Interviewer: The target is a PaaI family thioesterase from Eubacteriales.

Target sequence: MDSYSNLRERAKCNLFAEFVGVRITKIAQDYAEAELTIRDELLNPMGLVHGGCLSTLADTTAGVAAATRGKLGVTLDCRMDYLHAAKDTKYVRCVASPVRVGRTIMVYRVYITDDKGTAVATGTFTFFIKDEPLPDYAMRAAELKAVEHFKKEQH

Starting binder: SSSSSFSFSSLNSPELQKLEQKFEESLDDLKDKYLDGGGGGDEEEQNDEFDEVIDQFRDDFSAVFGDDDDDFRAALAIALHNADPPVIEFFLLR

Backbone model:
């Protein structure tokens, strides 16, 4: 049994990351990897991968790494350093690994590379840990879809 | 206990600034302890002591502002942002 099966369902609850297209590819304690296939909607006005898109990839990846500790967390702050533009890029990949894992504060470093191995971005994400267990993300995803259906029918 | 929402003016209050100063001094003392020890040491003890400094800040904050967790999170974010660069580097950036 995969110890992190609940976290693999988390993507269905993260509607913004799903809209962007972030896909979690690996989960281990205090560690996650994700991939994002680039499409035209993710480009900035210069045709390069948008910095906000890279930040979404990083936040999602680090959030999963933090959640491996079993408690609900929220982003307290983040820092992104954009190193090289990602041009003509098919996909980008993010790795999140621990800097400091405490009871109240968990800090993860992120590294983003493109499909050519270019160092695109790096950063740190700090999470504030609530004294709450993670939800059942499969059930939560089903609830969110039911709410969306209800809202659409009210038009 | 809290009367109204925690505001930006609360973040600049003399009461909070006093608590932040105590917190920042505690972090700086802890950083110096581990740097004077050659940069090494028992990582579990370092994390436990870091957690204890945060717990004390939470207790001090709650005594003045109540125990709303989101209010404390906001205060903690500002306190960590305003910490001296060597403290930030040691605890948050490595």
């Amino acid at each position: 049994m995969d110890s992190y099966s609940n976290l693999r369902e988390r993507a269905k609850c993260n509607l913004f990351a799903e809209f962007v297209g972030v896909r979690i590819t690996k989960i281990a304690q205090d560690y996650a990897e994700a991939e994002l296939t680039i499409r035209d909607e993710l480009l900035n006005p210069m045709g390069l991968v948008h910095g906000g898109c890279l930040s979404t990839l990083a936040d999602t990846t680090a959030g999963v790494a933090a959640a491996t500790r079993g408690k609900l967390g929220v982003t307290l702050d983040c820092r992104m350093d954009y190193l090289h533009a990602a041009k003509d890029t098919k996909y980008v990949r993010c790795v999140a690994s621990p800097v400091r894992v405490g009871r109240t504060i968990m800090v993860y470093r992120v590294y983003i590379t493109d499909d050519k191995g270019t160092a695109v971005a790096t950063g740190t994400f700090t999470f504030f840990i609530k004294d709450e267990p993670l939800p059942d993300y499969a059930m939560r995803a089903a609830e969110l879809k039911a709410v969306e259906h209800f809202k659409k029918e009210q038009h | 206990s809290s009367s109204s929402s925690f505001s930006f003016s609360s973040l600049n209050s003399p009461e909070l600034q006093k608590l932040e100063q105590k917190f920042e001094e505690s972090l700086d003392d802890l950083k110096d302890k581990y740097l004077d020890g050659g940069g090494g040491g028992d990582e579990e003890e370092q994390n436990d002591e870091f957690d204890e400094v945060i717990d004390q800040f939470r207790d001090d904050f709650s005594a003045v502002f109540g125990d709303d967790d989101d209010d404390f999170r906001a205060a903690l974010a500002i306190a960590l942002h305003n910490a001296d660069p060597p403290v930030i580097e040691f605890f948050l950036l490595r």

Designer: Every structure and change in binding here is computed, and none is confirmed by measurement.

Interviewer: The binder's Arg73 rests against the target's Val74 and Phe128, Arg94 grazes Val99, and Phe65 has no steady contact. Should we expect F65Y, R73A and R94N together to help?

Designer: No, expect no meaningful change, so the start remains the running best. Ala73 still touches Phe128, and the other two positions behave as before. Arginine's long side chain seems dispensable at 73.

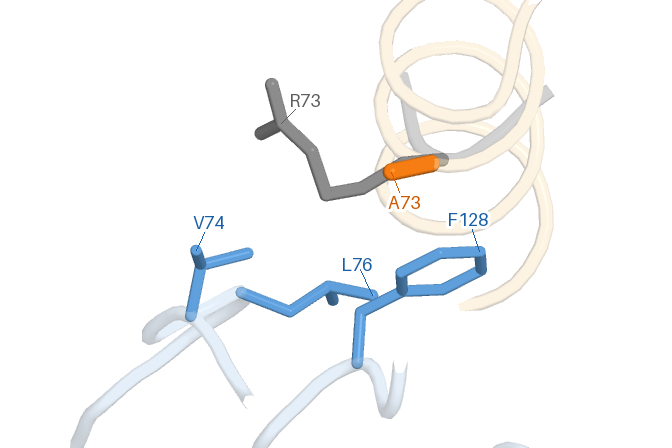
R73A beside the target's Val74, Leu76 and Phe128, with the old side chain gray, the new one orange and target residues blue. Only one of the repeated predictions is pictured each time, with dashes for its possible hydrogen bonds; some don't hold up in repeat predictions, and the text doesn't count them.

Interviewer: The binder's Asp69 lies against Phe128, and Phe91 hydrogen-bonds to Arg100 through the backbone. Does D69I with F91R at least match the running best?

Designer: No, it is predicted to fall short. Its placement is uncertain, so contacts can't explain why.

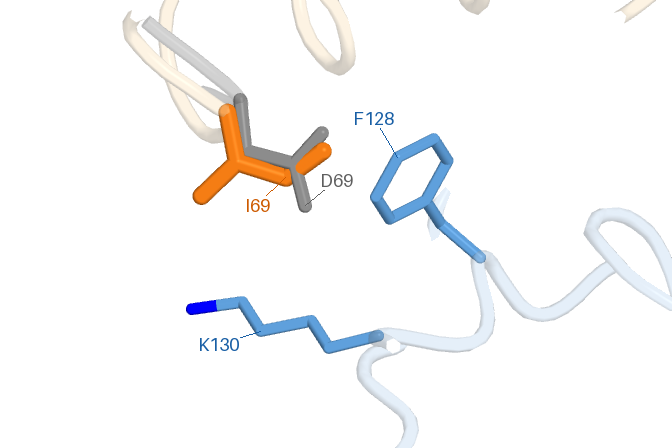
D69I near the target's Phe128 and Lys130.

Interviewer: F72W enlarges a binder ring touching Phe128, and R94E reverses the charge beside Val99. Keep or toss?

Designer: Toss; predicted binding is far worse, with no reliable docking. Crowding or the new charge could be responsible.

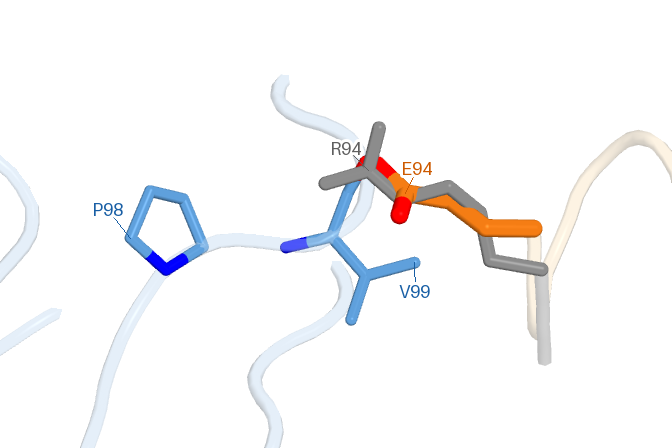
R94E near the target's Pro98 and Val99.

Interviewer: In binder helix 4, Arg73 meets Val74 and Phe128, and Ala77 meets the target's Leu76. Could R73Y with A77M tighten the hold?

Designer: No, expect a much looser hold. The model can't settle on an arrangement; perhaps there is too little room against the target's strands.

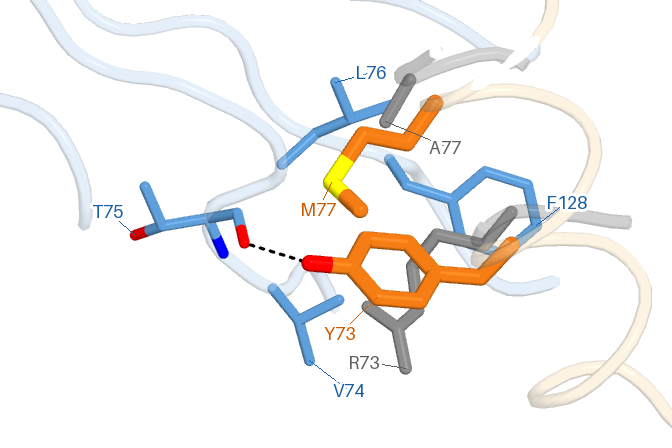
R73Y and A77M by the target's Val74, Thr75, Leu76 and Phe128.

Interviewer: The binder's Asp48 only brushes Arg103, while Glu20 and His81 lack steady contacts. Do E20F, D48E and H81K together retain, exceed or fall short of the running best's binding?

Designer: They are predicted to exceed it, and all three carry forward. Glu48 forms a salt bridge with Arg103, Lys81 grazes the target's Asp77, and Phe20 stays clear, though the binder's Phe50 loses Ile105. Glutamate's extra reach plausibly helps, but no edit is isolated.

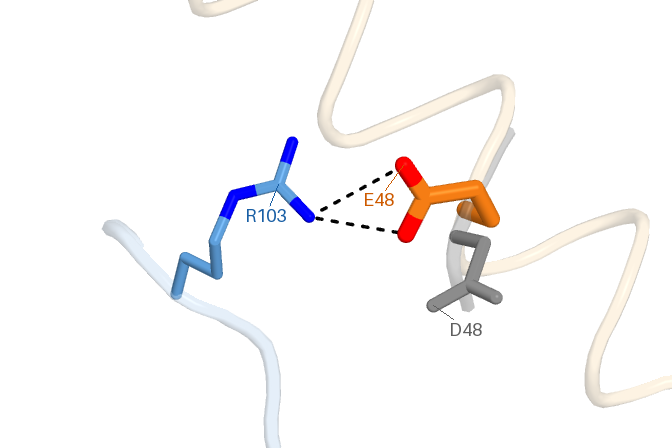
D48E beside the target's Arg103.

Interviewer: The binder's Asp51 sits against Gly102 and binds Arg103 by charge and backbone. Asp70 pairs with Lys130, and Phe91 now skims Arg100. Weaker or stronger with D51E, D70F and F91Y?

Designer: Weaker, by prediction. Glu51 adds hydrogen bonds to Thr104 and Ile105, and Tyr91 makes a backbone bond to Arg100. But Phe70 gives up the salt bridge and the binder's Asp69 leaves Phe128, losses that may outweigh the gains.

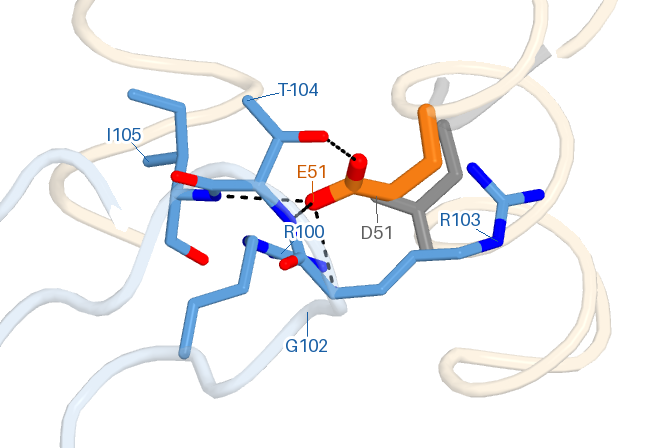
D51E among the target's Arg100, Gly102, Arg103, Thr104 and Ile105.

Interviewer: Glu48 and Asp55, in binder helix 3, both pair with Arg103. Should E48P with D55E improve things?

Designer: No, expect a decline. Pro48 loses contact, Glu55 bonds to Thr104 instead, and Asp51's bridge to Arg103 goes too. Stripping that arginine of its acidic partners is the likely cost, and proline may also strain the helix.

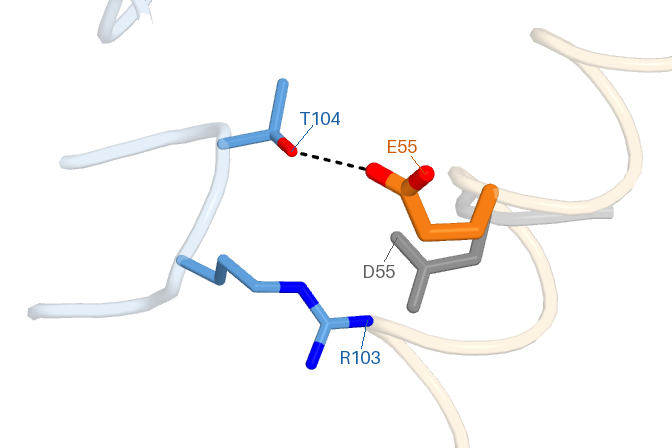
D55E near the target's Arg103 and Thr104.

Interviewer: D51G removes the binder side chain nestled against Gly102 and Arg103. Does it hold up against the running best?

Designer: No, it falls far short in the prediction, and no dependable complex emerges. This lone edit suggests Asp51 is an anchor, though glycine may also loosen the helix.

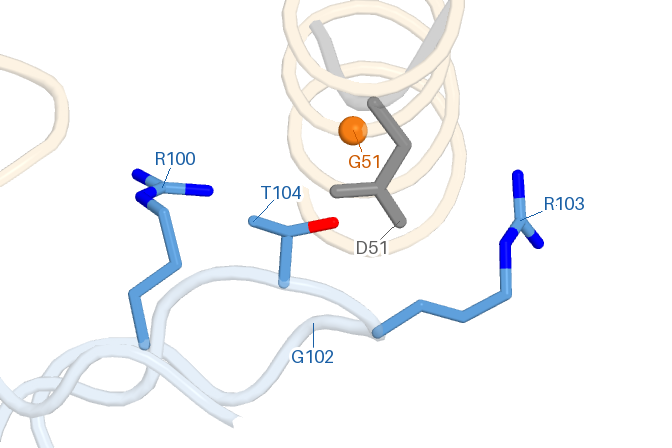
D51G near the target's Arg100, Gly102, Arg103 and Thr104.

Interviewer: The binder's Phe50 leans on Arg100. Keep or toss F50L?

Designer: Either; predicted binding is about the same, and Phe50 stays. Leucine hardly reaches Arg100, but the binder's Asn47 now packs there, perhaps compensating.

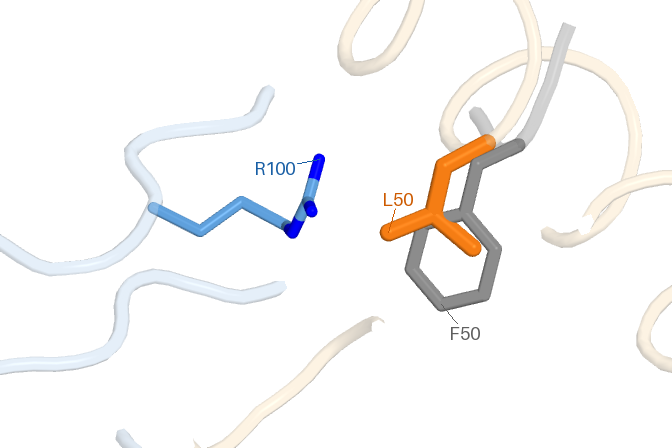
F50L beside the target's Arg100.

Interviewer: The binder's Leu76 nestles among the target's Leu76, Ile105 and Phe128. Could L76T grip more tightly?

Designer: No, the modelled grip loosens. Threonine keeps only the target's Leu76, although the binder's Phe50 regains Ile105. A small, polar side chain probably suits this greasy patch poorly.

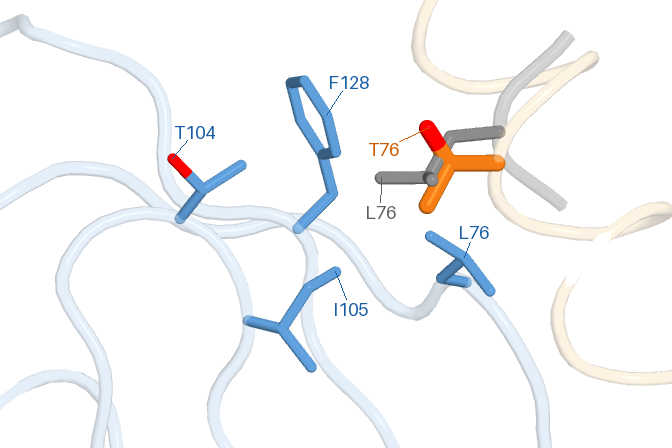
L76T near the target's Leu76, Thr104, Ile105 and Phe128.

Interviewer: Leu93, in binder helix 5, touches Thr124. How does L93Y compare with the running best?

Designer: It exceeds it in predicted binding and becomes the running best. Tyr93 spans Val107 and Thr124, so the ring probably covers the strands better. The binder's Leu92 also gains Arg100 and Asn47 bonds to Val101's backbone, while the two Leu76 residues separate.

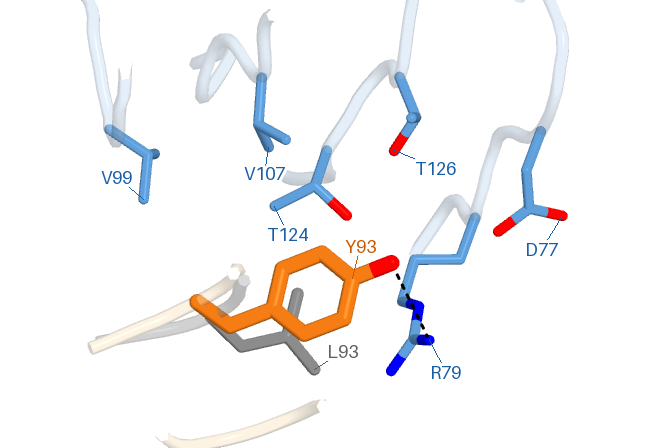
L93Y near the target's Asp77, Arg79, Val99, Val107, Thr124 and Thr126.

Interviewer: The binder's Asp69 contacts Phe128, and Phe91 has a backbone bond to Arg100. Weaker or stronger with D69A and F91P?

Designer: Predicted weaker. Ala69 scarcely reaches Phe128, Pro91 loses contact, and Tyr93 trades Val107 for Arg100. Proline lacks a backbone NH and may distort this segment, but either edit could be responsible.

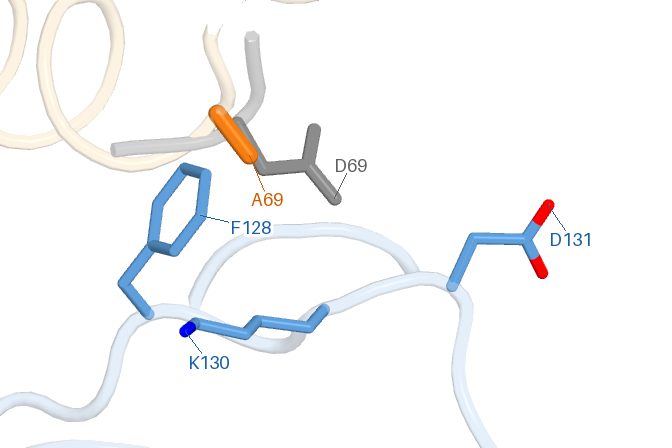
D69A near the target's Phe128, Lys130 and Asp131.

Interviewer: The binder's Tyr93 covers Val107 and Thr124. If we introduced Y93E, should binding improve?

Designer: No, expect it to drop. Glu93 makes a backbone hydrogen bond with Arg109 but loses both packing contacts. With leucine and tyrosine each faring better, this spot appears to prefer hydrophobic bulk.

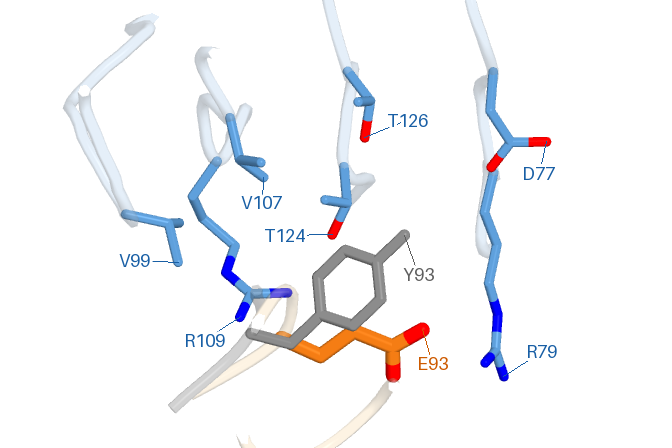
Y93E near the target's Asp77, Arg79, Val99, Val107, Arg109, Thr124 and Thr126.

Interviewer: The binder's Ala77 sits against the target's Leu76. I need at least the running best's binding; does A77H clear that bar?

Designer: No, it is predicted to miss by a wide margin. His77 keeps that contact and adds a bond to the leucine's backbone, yet the binder's Asn47, Leu92 and Tyr93 lose contacts. Extra bulk may shift the whole binder, which would also fit the earlier variant containing A77M.

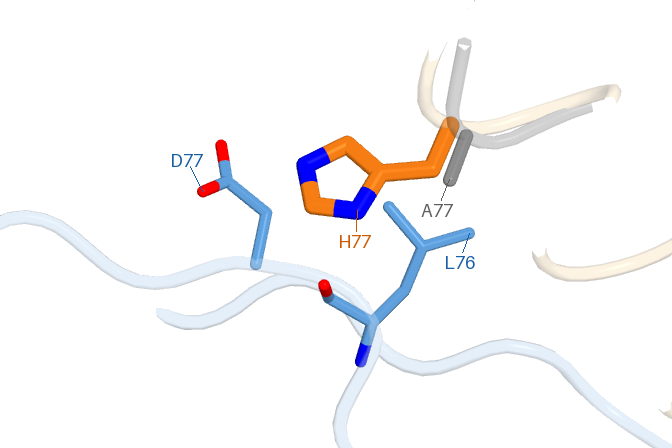
A77H beside the target's Leu76 and Asp77.

Interviewer: The binder's Arg73 touches Val74 and Phe128, and its Leu76 touches Ile105 and Phe128. Keep or toss R73M with L76I?

Designer: Keep both; predicted binding improves. Met73 adds the target's Leu76, while Ile76 holds only Phe128. The binder's Leu80 and Leu92 take up Ile105, and Asp69 bonds to Asp131's backbone, though Lys81 and Phe91 lose polar links. Flexible, uncharged methionine plausibly fits this hydrophobic patch, but the credit can't be divided.

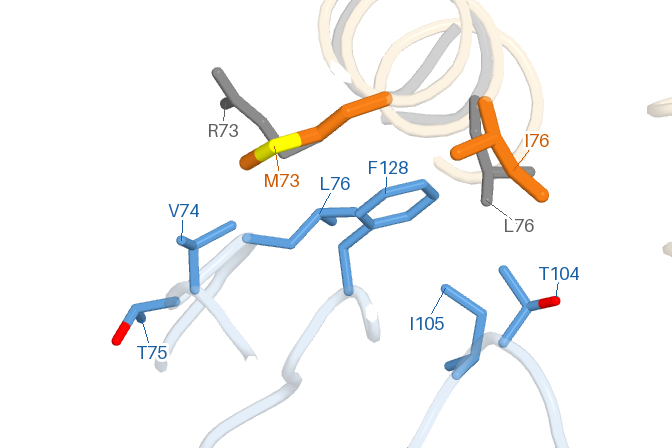
R73M and L76I near the target's Val74, Thr75, Leu76, Thr104, Ile105 and Phe128.

Interviewer: Arg94, at the binder's tip, only brushes Val99. Could R94Q tighten the hold?

Designer: No, the computed hold is far looser. Gln94 gains a backbone bond with Arg109, but the binder's Asn47 and Asp51 lose their links to Arg100, and Asp69 loses Asp131. A shifted fit might account for it. Asparagine was tolerated here alongside other edits, so lost charge is an incomplete explanation.

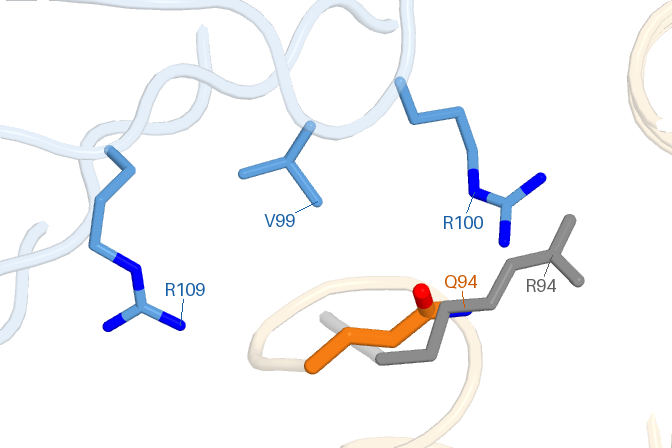
R94Q near the target's Val99, Arg100 and Arg109.

Interviewer: The binder's Glu48 and Asp55 each form a salt bridge with Arg103. Does E48D with D55E retain, exceed or fall short of the running best's binding?

Designer: It is predicted to fall far short. Asp48 loses contact, Glu55 turns to Thr104, and the binder's Leu80 and Leu92 leave Ile105. The charge is unchanged, so side-chain length seems to matter.

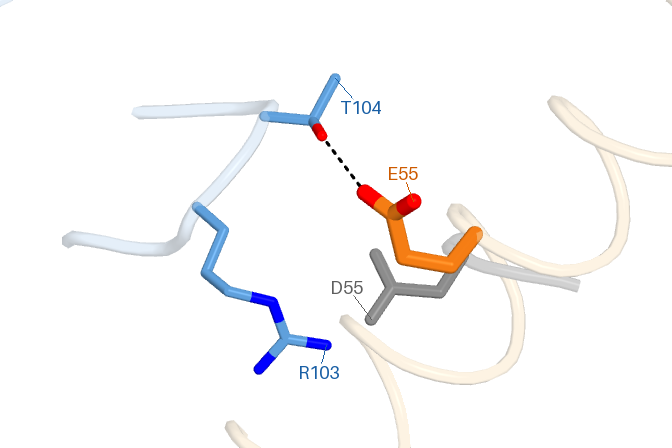
D55E beside the target's Arg103 and Thr104.

Interviewer: Which design comes out best overall?

Designer: The one carrying E20F, D48E, R73M, L76I, H81K and L93Y. It is predicted to bind far better than the start, with a confidently modelled interface.

Final binder: SSSSSFSFSSLNSPELQKLFQKFEESLDDLKDKYLDGGGGGDEEEQNEEFDEVIDQFRDDFSAVFGDDDDDFMAAIAIALKNADPPVIEFFLYR

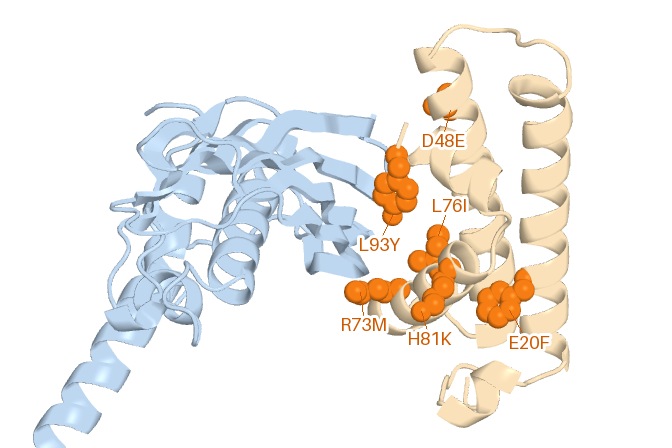
The whole final complex, with the target pale blue, the binder pale orange and side chains differing from the start as orange spheres.

Interviewer: What does this target want from a binder?

Designer: The predictions favor acids of the right length around the target's Arg103: Glu48, Asp55 and especially Asp51, which also pairs with Arg100. The binder's Asp69 and Asp70 sit by the target's Lys130.

They also favor hydrophobic cover for the strands. The binder's Phe72, Met73 and Ile76 meet Phe128; its Ile54, Leu80 and Leu92 meet Ile105; and Tyr93 packs against Val107 while hydrogen-bonding to Thr126. Position 77 does best as a small alanine.

On the binder, they argue against glycine at 51, threonine at 76, bulk at 77, glutamate at 93 and glutamine at 94. Both variants with a new proline also fare worse. An added hydrogen bond is no sure gain when packing or salt bridges are lost elsewhere.